Mutating a nanobody against a GntR-type protein

A lone tryptophan sits on a loop between two helices rich in acidic residues. This is the binding site on the target, an HTH gntR-type domain-containing protein from Streptomycetaceae. Every structure and every verdict on binding here is computed, not measured.

Target sequence: MTLMSNEAVQPYQRIVQDVRDEIRSGRWTAGTKLPSTRELAEGYGVAAGTVQRALTELRTAGLIYSHQGRGSFITETASESSEDSTARALRALEEQVADLAARLERIEKGRSD

Starting nanobody: EVQLVESGGRLVRTGGSLRLSCAASGFSFNLYSLGWFRQAPGKEREVVAAIRGASGDTWHADFVKGRFTISRDNAKNTVYLQMNSLKPEDTAVYYCAAVSMFVTSIAESSYDYWGQGTQVTVSS

Modelled complex:
């Protein structure tokens, strides 16, 4: 499609499109917490209200849900998707522990700091 | 398809300055955290600096603090490493890496996507 120059993308639509793309590709999985409103506003260079508009559209589309006072999270599509998200989070934590252990070992080998 | 392409590595004299760039594509750049790593011959790869996705919060390793600065340009999908007061011990291959910003660790194993690296050589 060669009509990109004729379309204006509203600022909130860029956020919505980016989140949809991450979900569609499988890079982001169910249960994962989205960046905060502040983080999104700063990263996209937009007002917080623009971010709220984007989050509202994502919620209406059923792609995210809000946990009162805790933020926005990617919805579960099935228990299998939720399990995959949990397994990924567990692996990430295990890697963080392994990395901290490796970094500690390097410090002990290199210097007694 | 995710791609990270580093550029800017070259030979510089001790005390000199150099700016590395990493052009990113294939993912929603604003939603990812980026890091610079380096690996000198015979040594383990180590984190140099990291920058969080949307917020732009930065972290720098103590051995480069005050000399190197990580930054990002979200409009150009590019992350930079400004390197000042270069020393021979900064000689290494420098790698750009990326991970979704919901991952909070800056450890090497937390990064999902890696570039090919760019060689920086600092002469005496």
């Amino acid at each position: 499609m060669t009509l990109m120059s004729n379309e204006a993308v509203q600022p909130y639509q860029r956020i919505v499109q980016d989140v949809r793309d991450e979900i569609r590709s499988g890079r982001w999985t169910a249960g994962t917490k989205l960046p905060s409103t502040r983080e999104l506003a700063e990263g996209y260079g937009v007002a917080a209200g623009t971010v709220q508009r984007a989050l509202t559209e994502l919620r209406t589309a059923g792609l995210i849900y809000s946990h009162q006072g805790r933020g926005s999270f990617i919805t579960e599509t099935a228990s299998e998707s939720s399990e995959d998200s949990t397994a990924r989070a567990l692996r990430a934590l295990e890697e963080q522990v392994a990395d901290l252990a490796a970094r500690l070992e390097r410090i002990e080998k290199g210097r007694s700091d | 398809e995710v791609q990270l392409v580093e550029s800017g590595g070259r030979l510089v004299r001790t005390g000199g300055s150099l700016r590395l760039s990493c052009a990113a594509s294939g993912f929603s750049f604003n939603l990812y955290s980026l890091g610079w790593f380096r690996q000198a011959p015979g040594k383990e790869r180590e984190v140099v600096a990291a920058i969080r996705g949307a917020s732009g919060d930065t972290w720098h390793a103590d051995f480069v603090k005050g000399r190197f600065t990580i930054s990002r340009d979200n409009a150009k999908n590019t992350v930079y490493l400004q390197m000042n007061s270069l020393k021979p011990e900064d000689t290494a291959v420098y790698y750009c890496a990326a991970v979704s910003m919901f991952v909070t660790s800056i450890a090497e194993s937390s990064y999902d996507y890696w570039g090919q690296g760019t060689q920086v050589t600092v002469s005496s």

Numbering is sequential along each chain, not by an antibody scheme. The nanobody's CDR1 loop initially lies across target Asp18, Glu22, Arg27, Trp28 and Tyr44. CDR2 meets target Glu39 and Gly43, while CDR3 reaches target Trp28, Thr32, Pro35 and Glu39. All mutations are in the binder, and each mutant is compared with the parent sequence, the best design so far.

1. Problem: What do A54S and D57R in CDR2 do alongside S100R in CDR3? Solution: Predicted binding is improved, and all three are kept. Binder Ser54 hydrogen-bonds to the backbone of target Glu42, Gly43 and Gly45. Where Asp57 had no steady contact, Arg57 forms a salt bridge with target Glu42, despite the like charge of target Arg38 nearby. Binder Arg100 rests against target Trp28, replacing the serine's hydrogen bond. The charge reversal plausibly suits this acidic helix, but no mutation can be credited alone.

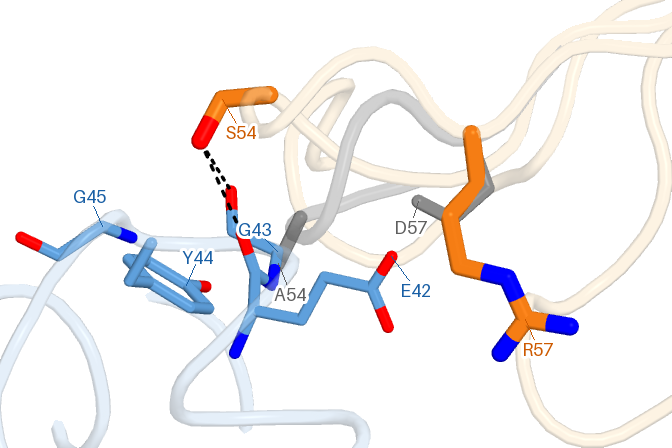
A54S and D57R near target Glu42 to Gly45, with old side chains gray, new ones orange and target residues blue. Here and below, any dashes link polar atoms that lie close in one sampled model; the description keeps to bonds found in a majority of the models.

2. Problem: How do S28Y and L31N in CDR1 fare? Solution: The mutant ranks far lower and cannot be placed reliably. Binder Ser28 had hydrogen-bonded to target Glu22 and the Asp18 backbone, while binder Leu31 nestled among target Asp18, Val19, Trp28 and Tyr44. A bulky ring may crowd the first spot, or a polar amide may suit the largely hydrophobic second one poorly.

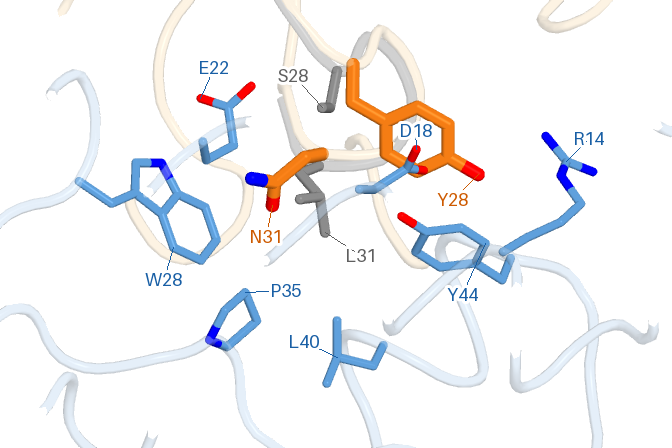
S28Y and L31N among target Asp18, Glu22, Trp28 and Tyr44.

3. Problem: What follows from N30P in CDR1? Solution: It brings a predicted gain and joins the parent sequence. Proline lies against target Tyr44 just as asparagine did, so the contacts do not explain the gain. Its ring may steady the loop in a useful shape.

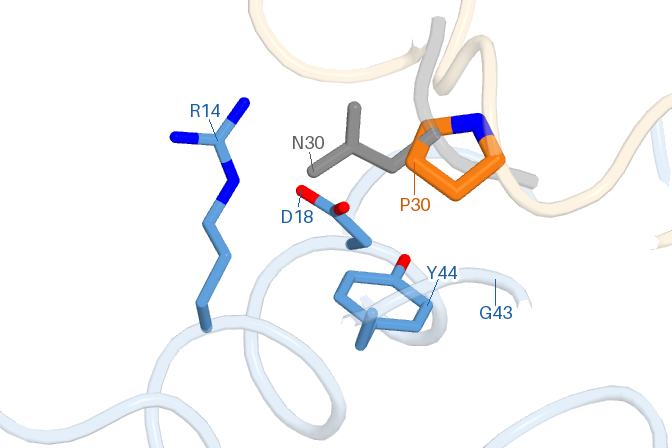
N30P beside target Gly43 and Tyr44.

4. Problem: Where does a mutant with S28K, P30A and R57Y rank? Solution: Far lower. Binder Lys28 gains salt bridges to target Asp18 and Asp21 but lacks the serine's side-chain hydrogen bonds. Ala30 still meets target Tyr44, and Tyr57 contacts target Arg38 and Glu42, whereas this parent's arginine only grazes target Glu39. The new contacts apparently fail to make up for what is removed.

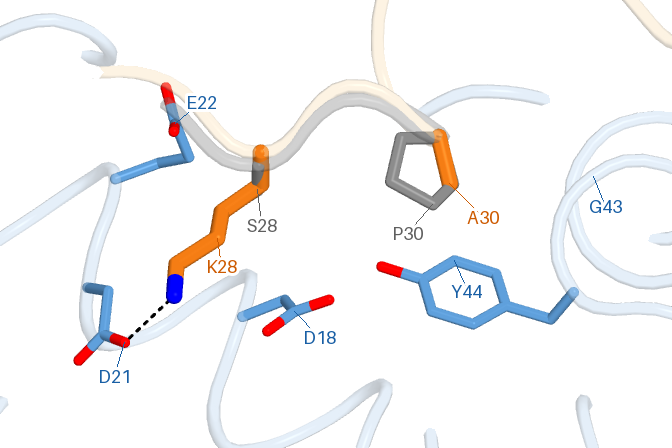
S28K and P30A with target Asp18, Asp21, Glu22 and Tyr44.

5. Problem: What is the effect of L34M in CDR1 with G56R in CDR2? Solution: The pair ranks higher and is carried forward. Neither residue at binder position 34 holds a contact with the target, and Arg56 merely brushes target Glu42, where glycine had no steady partner. Extra positive charge or altered internal packing might help, but the contacts say little.

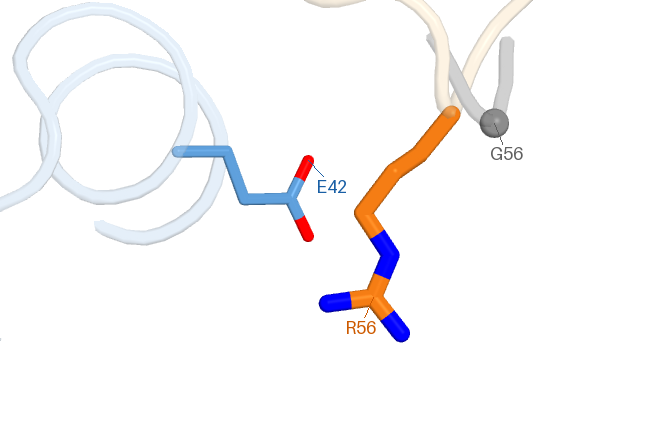
G56R near target Glu42.

6. Problem: What happens with S54G, R57D and I106V? Solution: A large predicted loss results, and the pose shifts. Binder Ser54 had leaned on target Glu42, while Arg57 paired with that glutamate and lay against target Arg38 and Glu39. Gly54 makes only glancing contacts and Asp57 no lasting one. Position 106, in CDR3, has no steady contact either way, so a weakened CDR2 grip is the likelier cause.

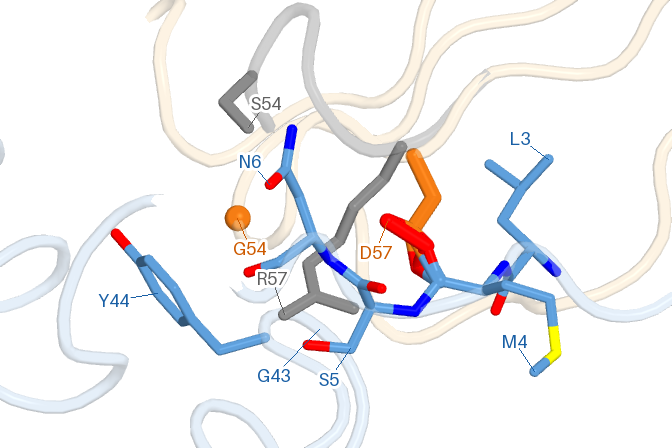
S54G and R57D, with the old binder laid onto the new pose, and target Leu3 to Asn6, Gly43 and Tyr44.

7. Problem: How do two isoleucines, L31I and R100I, compare with the parent sequence? Solution: Predicted binding is sharply reduced, and the pose is uncertain. Isoleucine branches closer to the backbone than leucine and may fit poorly between target Trp28 and Tyr44. At position 100, its side chain cannot repeat arginine's hydrogen bond to the target Arg27 backbone. Either change could be responsible.

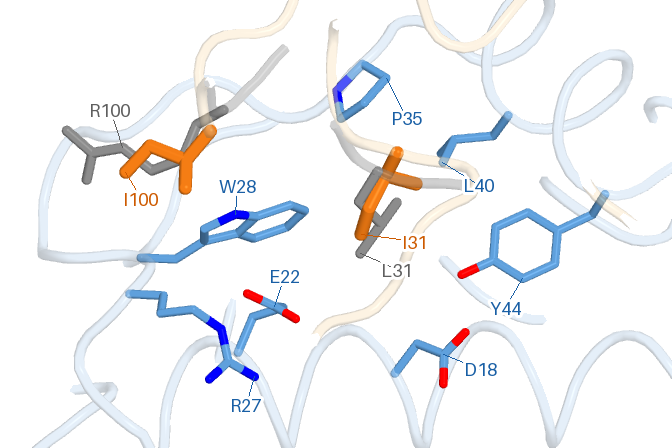
L31I and R100I around target Arg27, Trp28 and Tyr44.

8. Problem: What do P30R, S54G and R57D do together? Solution: They rank lower. Binder Arg30 keeps the contact with target Tyr44 and hydrogen-bonds to the target Gly43 backbone, but brings its charge close to target Arg14. Gly54 only skims the surface, and Asp57 gives up the salt bridge to target Glu42. Both repulsion and lost pairing may contribute.

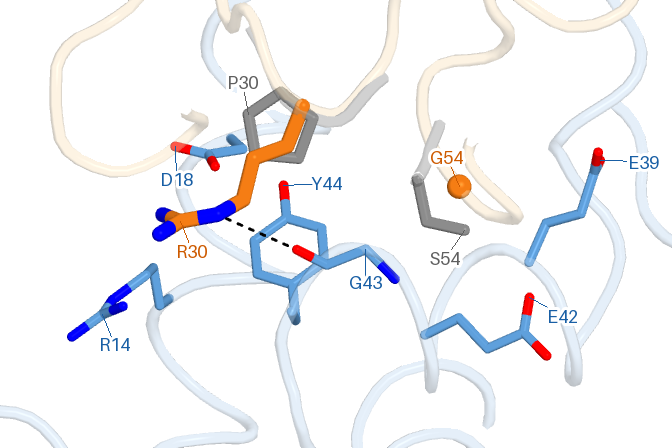
P30R and S54G with target Arg14, Glu42, Gly43 and Tyr44.

9. Problem: What comes of F102G in CDR3? Solution: Predicted binding is essentially unchanged, and the parent sequence keeps Phe102. The ring's contacts with target Thr32 and Lys33 disappear, while binder Arg100 reaches target Thr32 and binder Tyr32 hydrogen-bonds to target Trp28. The ring may add little, or these new contacts may compensate.

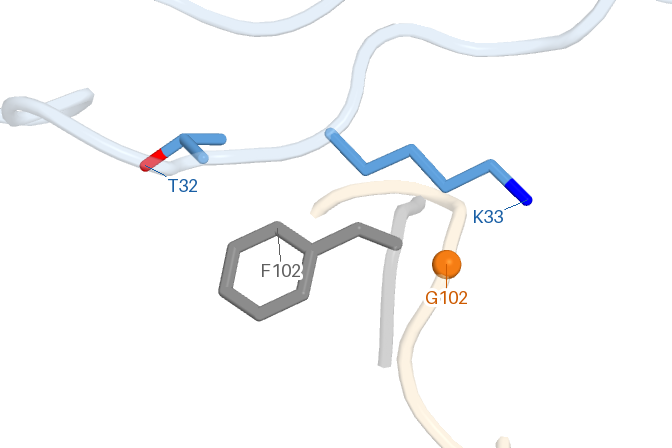
F102G beside target Thr32 and Lys33.

10. Problem: How does the combination of P30R, R57D and V103T fare? Solution: It gives a predicted loss. Binder Arg30 again approaches target Arg14, Asp57 sits near the equally negative target Glu42, and binder Ser54 loses its contact with that glutamate. Neither valine nor threonine at CDR3 position 103 engages the target steadily, which points toward the mismatched charges.

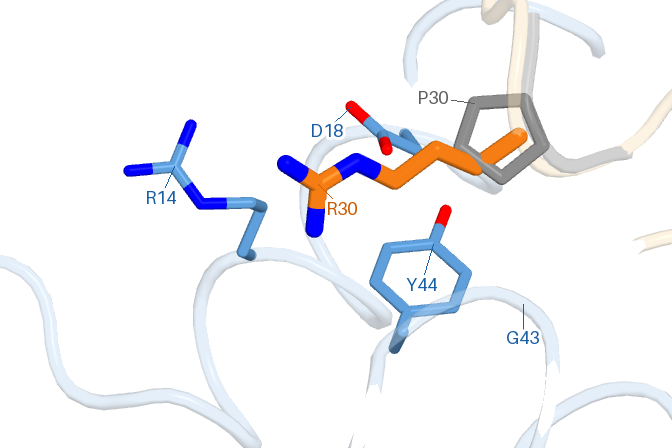
P30R near target Arg14 and Tyr44.

11. Problem: What does R52H do in CDR2? Solution: Predicted binding is reduced. Histidine touches and hydrogen-bonds to target Glu39, but arginine's salt bridge there is gone, as is the one from binder Arg57 to target Glu42. A shorter, mostly neutral side chain seems a poor substitute opposite these glutamates.

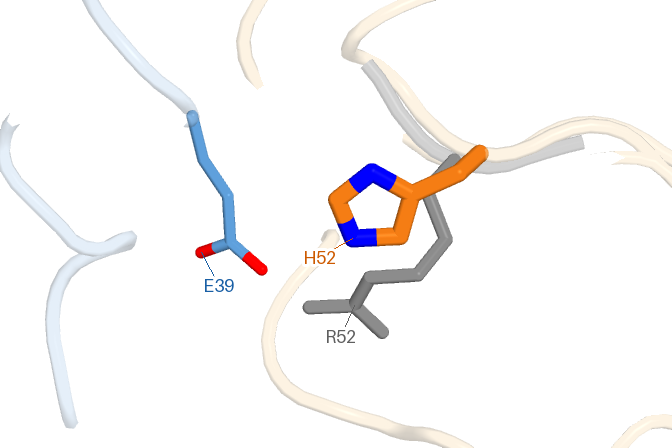
R52H facing target Glu39.

12. Problem: Where does G26W in CDR1 rank? Solution: It ranks lower than the parent sequence. The backbone hydrogen bond to target Arg27 survives, so the contacts leave the loss unexplained. The loop may need glycine's flexibility or small size.

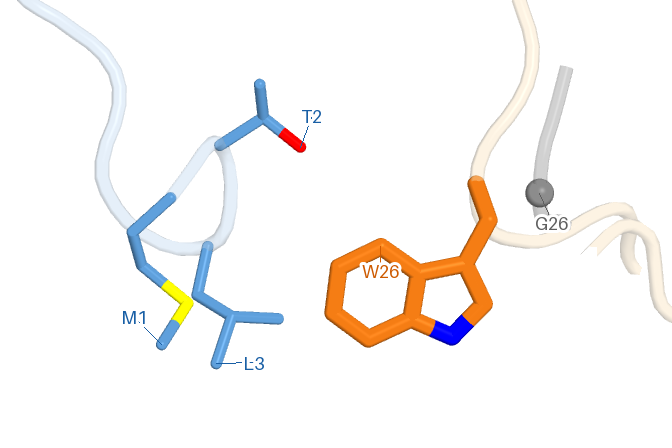
G26W with target Met1, Thr2 and Leu3.

13. Problem: What is the effect of R56H in CDR2? Solution: The ranking stays about level, and Arg56 is retained. A faint contact with target Glu42 vanishes, while binder Leu31, Tyr32 and Ser54 pick up contacts with target Pro35, Trp28 and Glu42, respectively. Arginine itself therefore seems unnecessary here, which weakens the charge explanation for mutant 5.

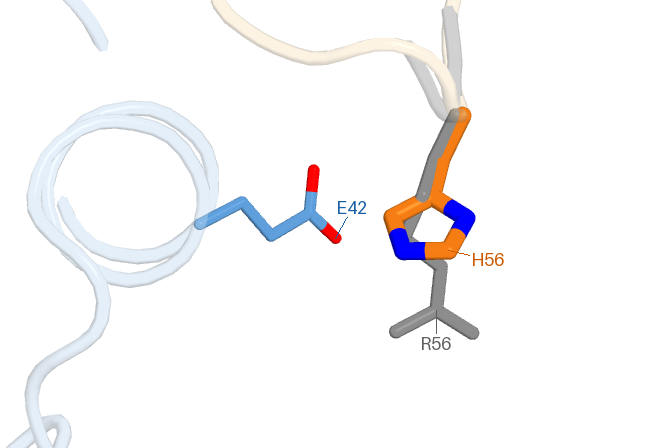
R56H near target Glu42.

14. Problem: What follows from F27M and S28T in CDR1 with M101P in CDR3? Solution: The predicted loss is large, and no dependable pose emerges. In the parent sequence, Phe27 lies against target Arg27, and Met101 against target Pro35 and Glu39. Those contacts may suffer, proline may distort CDR3, or threonine's extra methyl may disturb the hydrogen bonds to target Asp18 and Glu22.

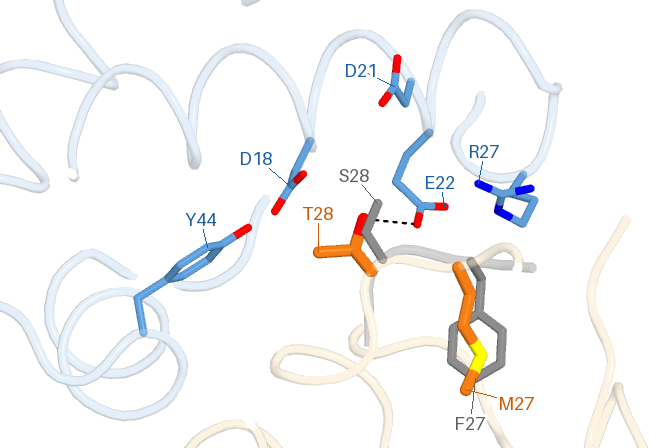
F27M and S28T among target Asp18, Glu22 and Arg27.

15. Problem: How do the aromatic mutations F27Y and R57W fare? Solution: This mutant ranks far lower. Binder Tyr27 preserves the packing against target Arg27, but Trp57 holds none of arginine's contacts with target Arg38, Glu39 and Glu42. That makes R57W the likelier cause, though it is not tested alone.

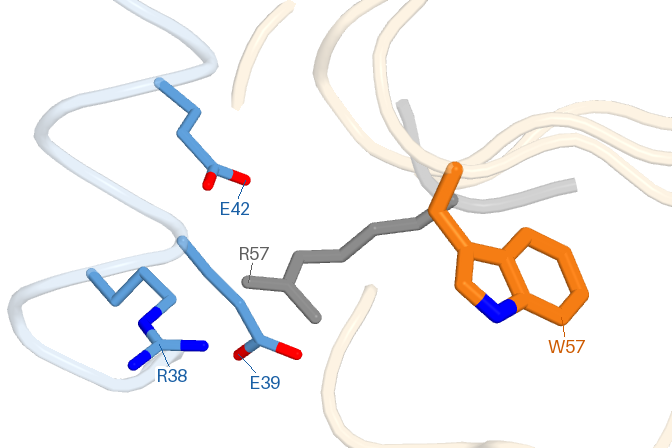
R57W with target Arg38, Glu39 and Glu42.

16. Problem: What happens with G26I and R57S? Solution: Predicted binding is greatly reduced, and the binder's placement is unreliable. Isoleucine may strain CDR1 where the glycine backbone bonded to target Arg27, and serine cannot form a salt bridge with target Glu42. Their shares of the loss cannot be separated.

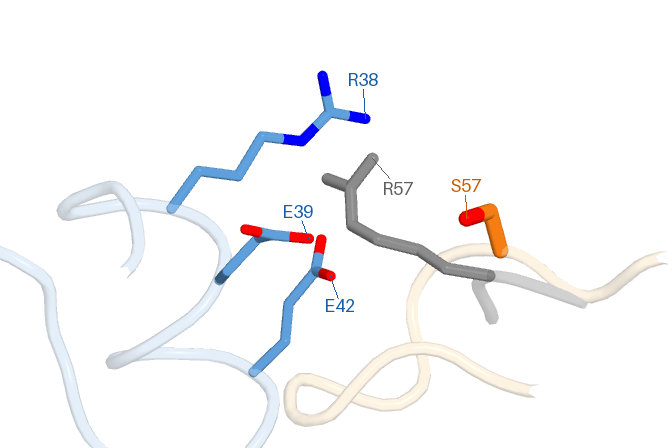
R57S, laid onto the parent's pose, with target Arg38, Glu39 and Glu42.

The best design is mutant 5, which carries N30P, L34M, A54S, G56R, D57R and S100R. It ranks far higher than the start, and its interface is confidently predicted.

Final sequence: EVQLVESGGRLVRTGGSLRLSCAASGFSFPLYSMGWFRQAPGKEREVVAAIRGSSRRTWHADFVKGRFTISRDNAKNTVYLQMNSLKPEDTAVYYCAAVRMFVTSIAESSYDYWGQGTQVTVSS

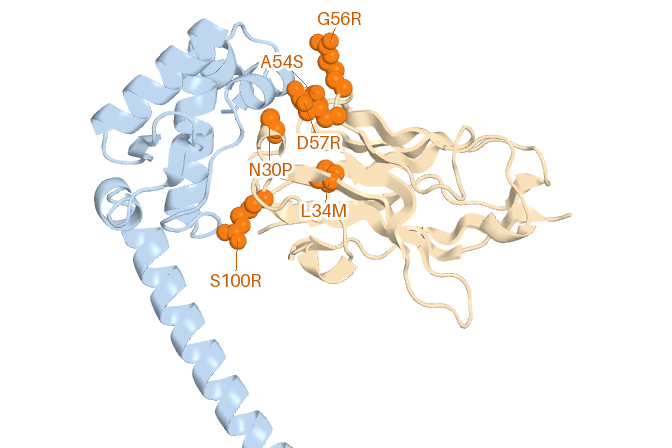
The final complex, with the target pale blue, the binder pale orange and side chains that differ from the start as orange spheres.

In CDR1, the predictions favor a close fit: small, hydrogen-bonding Ser28 against target Asp18 and Glu22, hydrophobic Leu31 between target Trp28 and Tyr44, Pro30 on that same tyrosine, and glycine at position 26. Every mutant that alters binder Ser28 or Leu31 ranks far lower, although each carries other changes too.

In CDR2, they favor long, positive side chains, with Arg52 facing target Glu39 and Arg57 facing target Glu42. A single mutation supports Arg52, whereas the case for Arg57 rests on combined ones, as does that for binder Ser54 and for Arg100 on target Trp28. Binder positions 56 and 102 appear more tolerant. The predictions argue against bulk at binder position 26, arginine at 30 near target Arg14, and acidic or neutral replacements for the arginines at 52 and 57.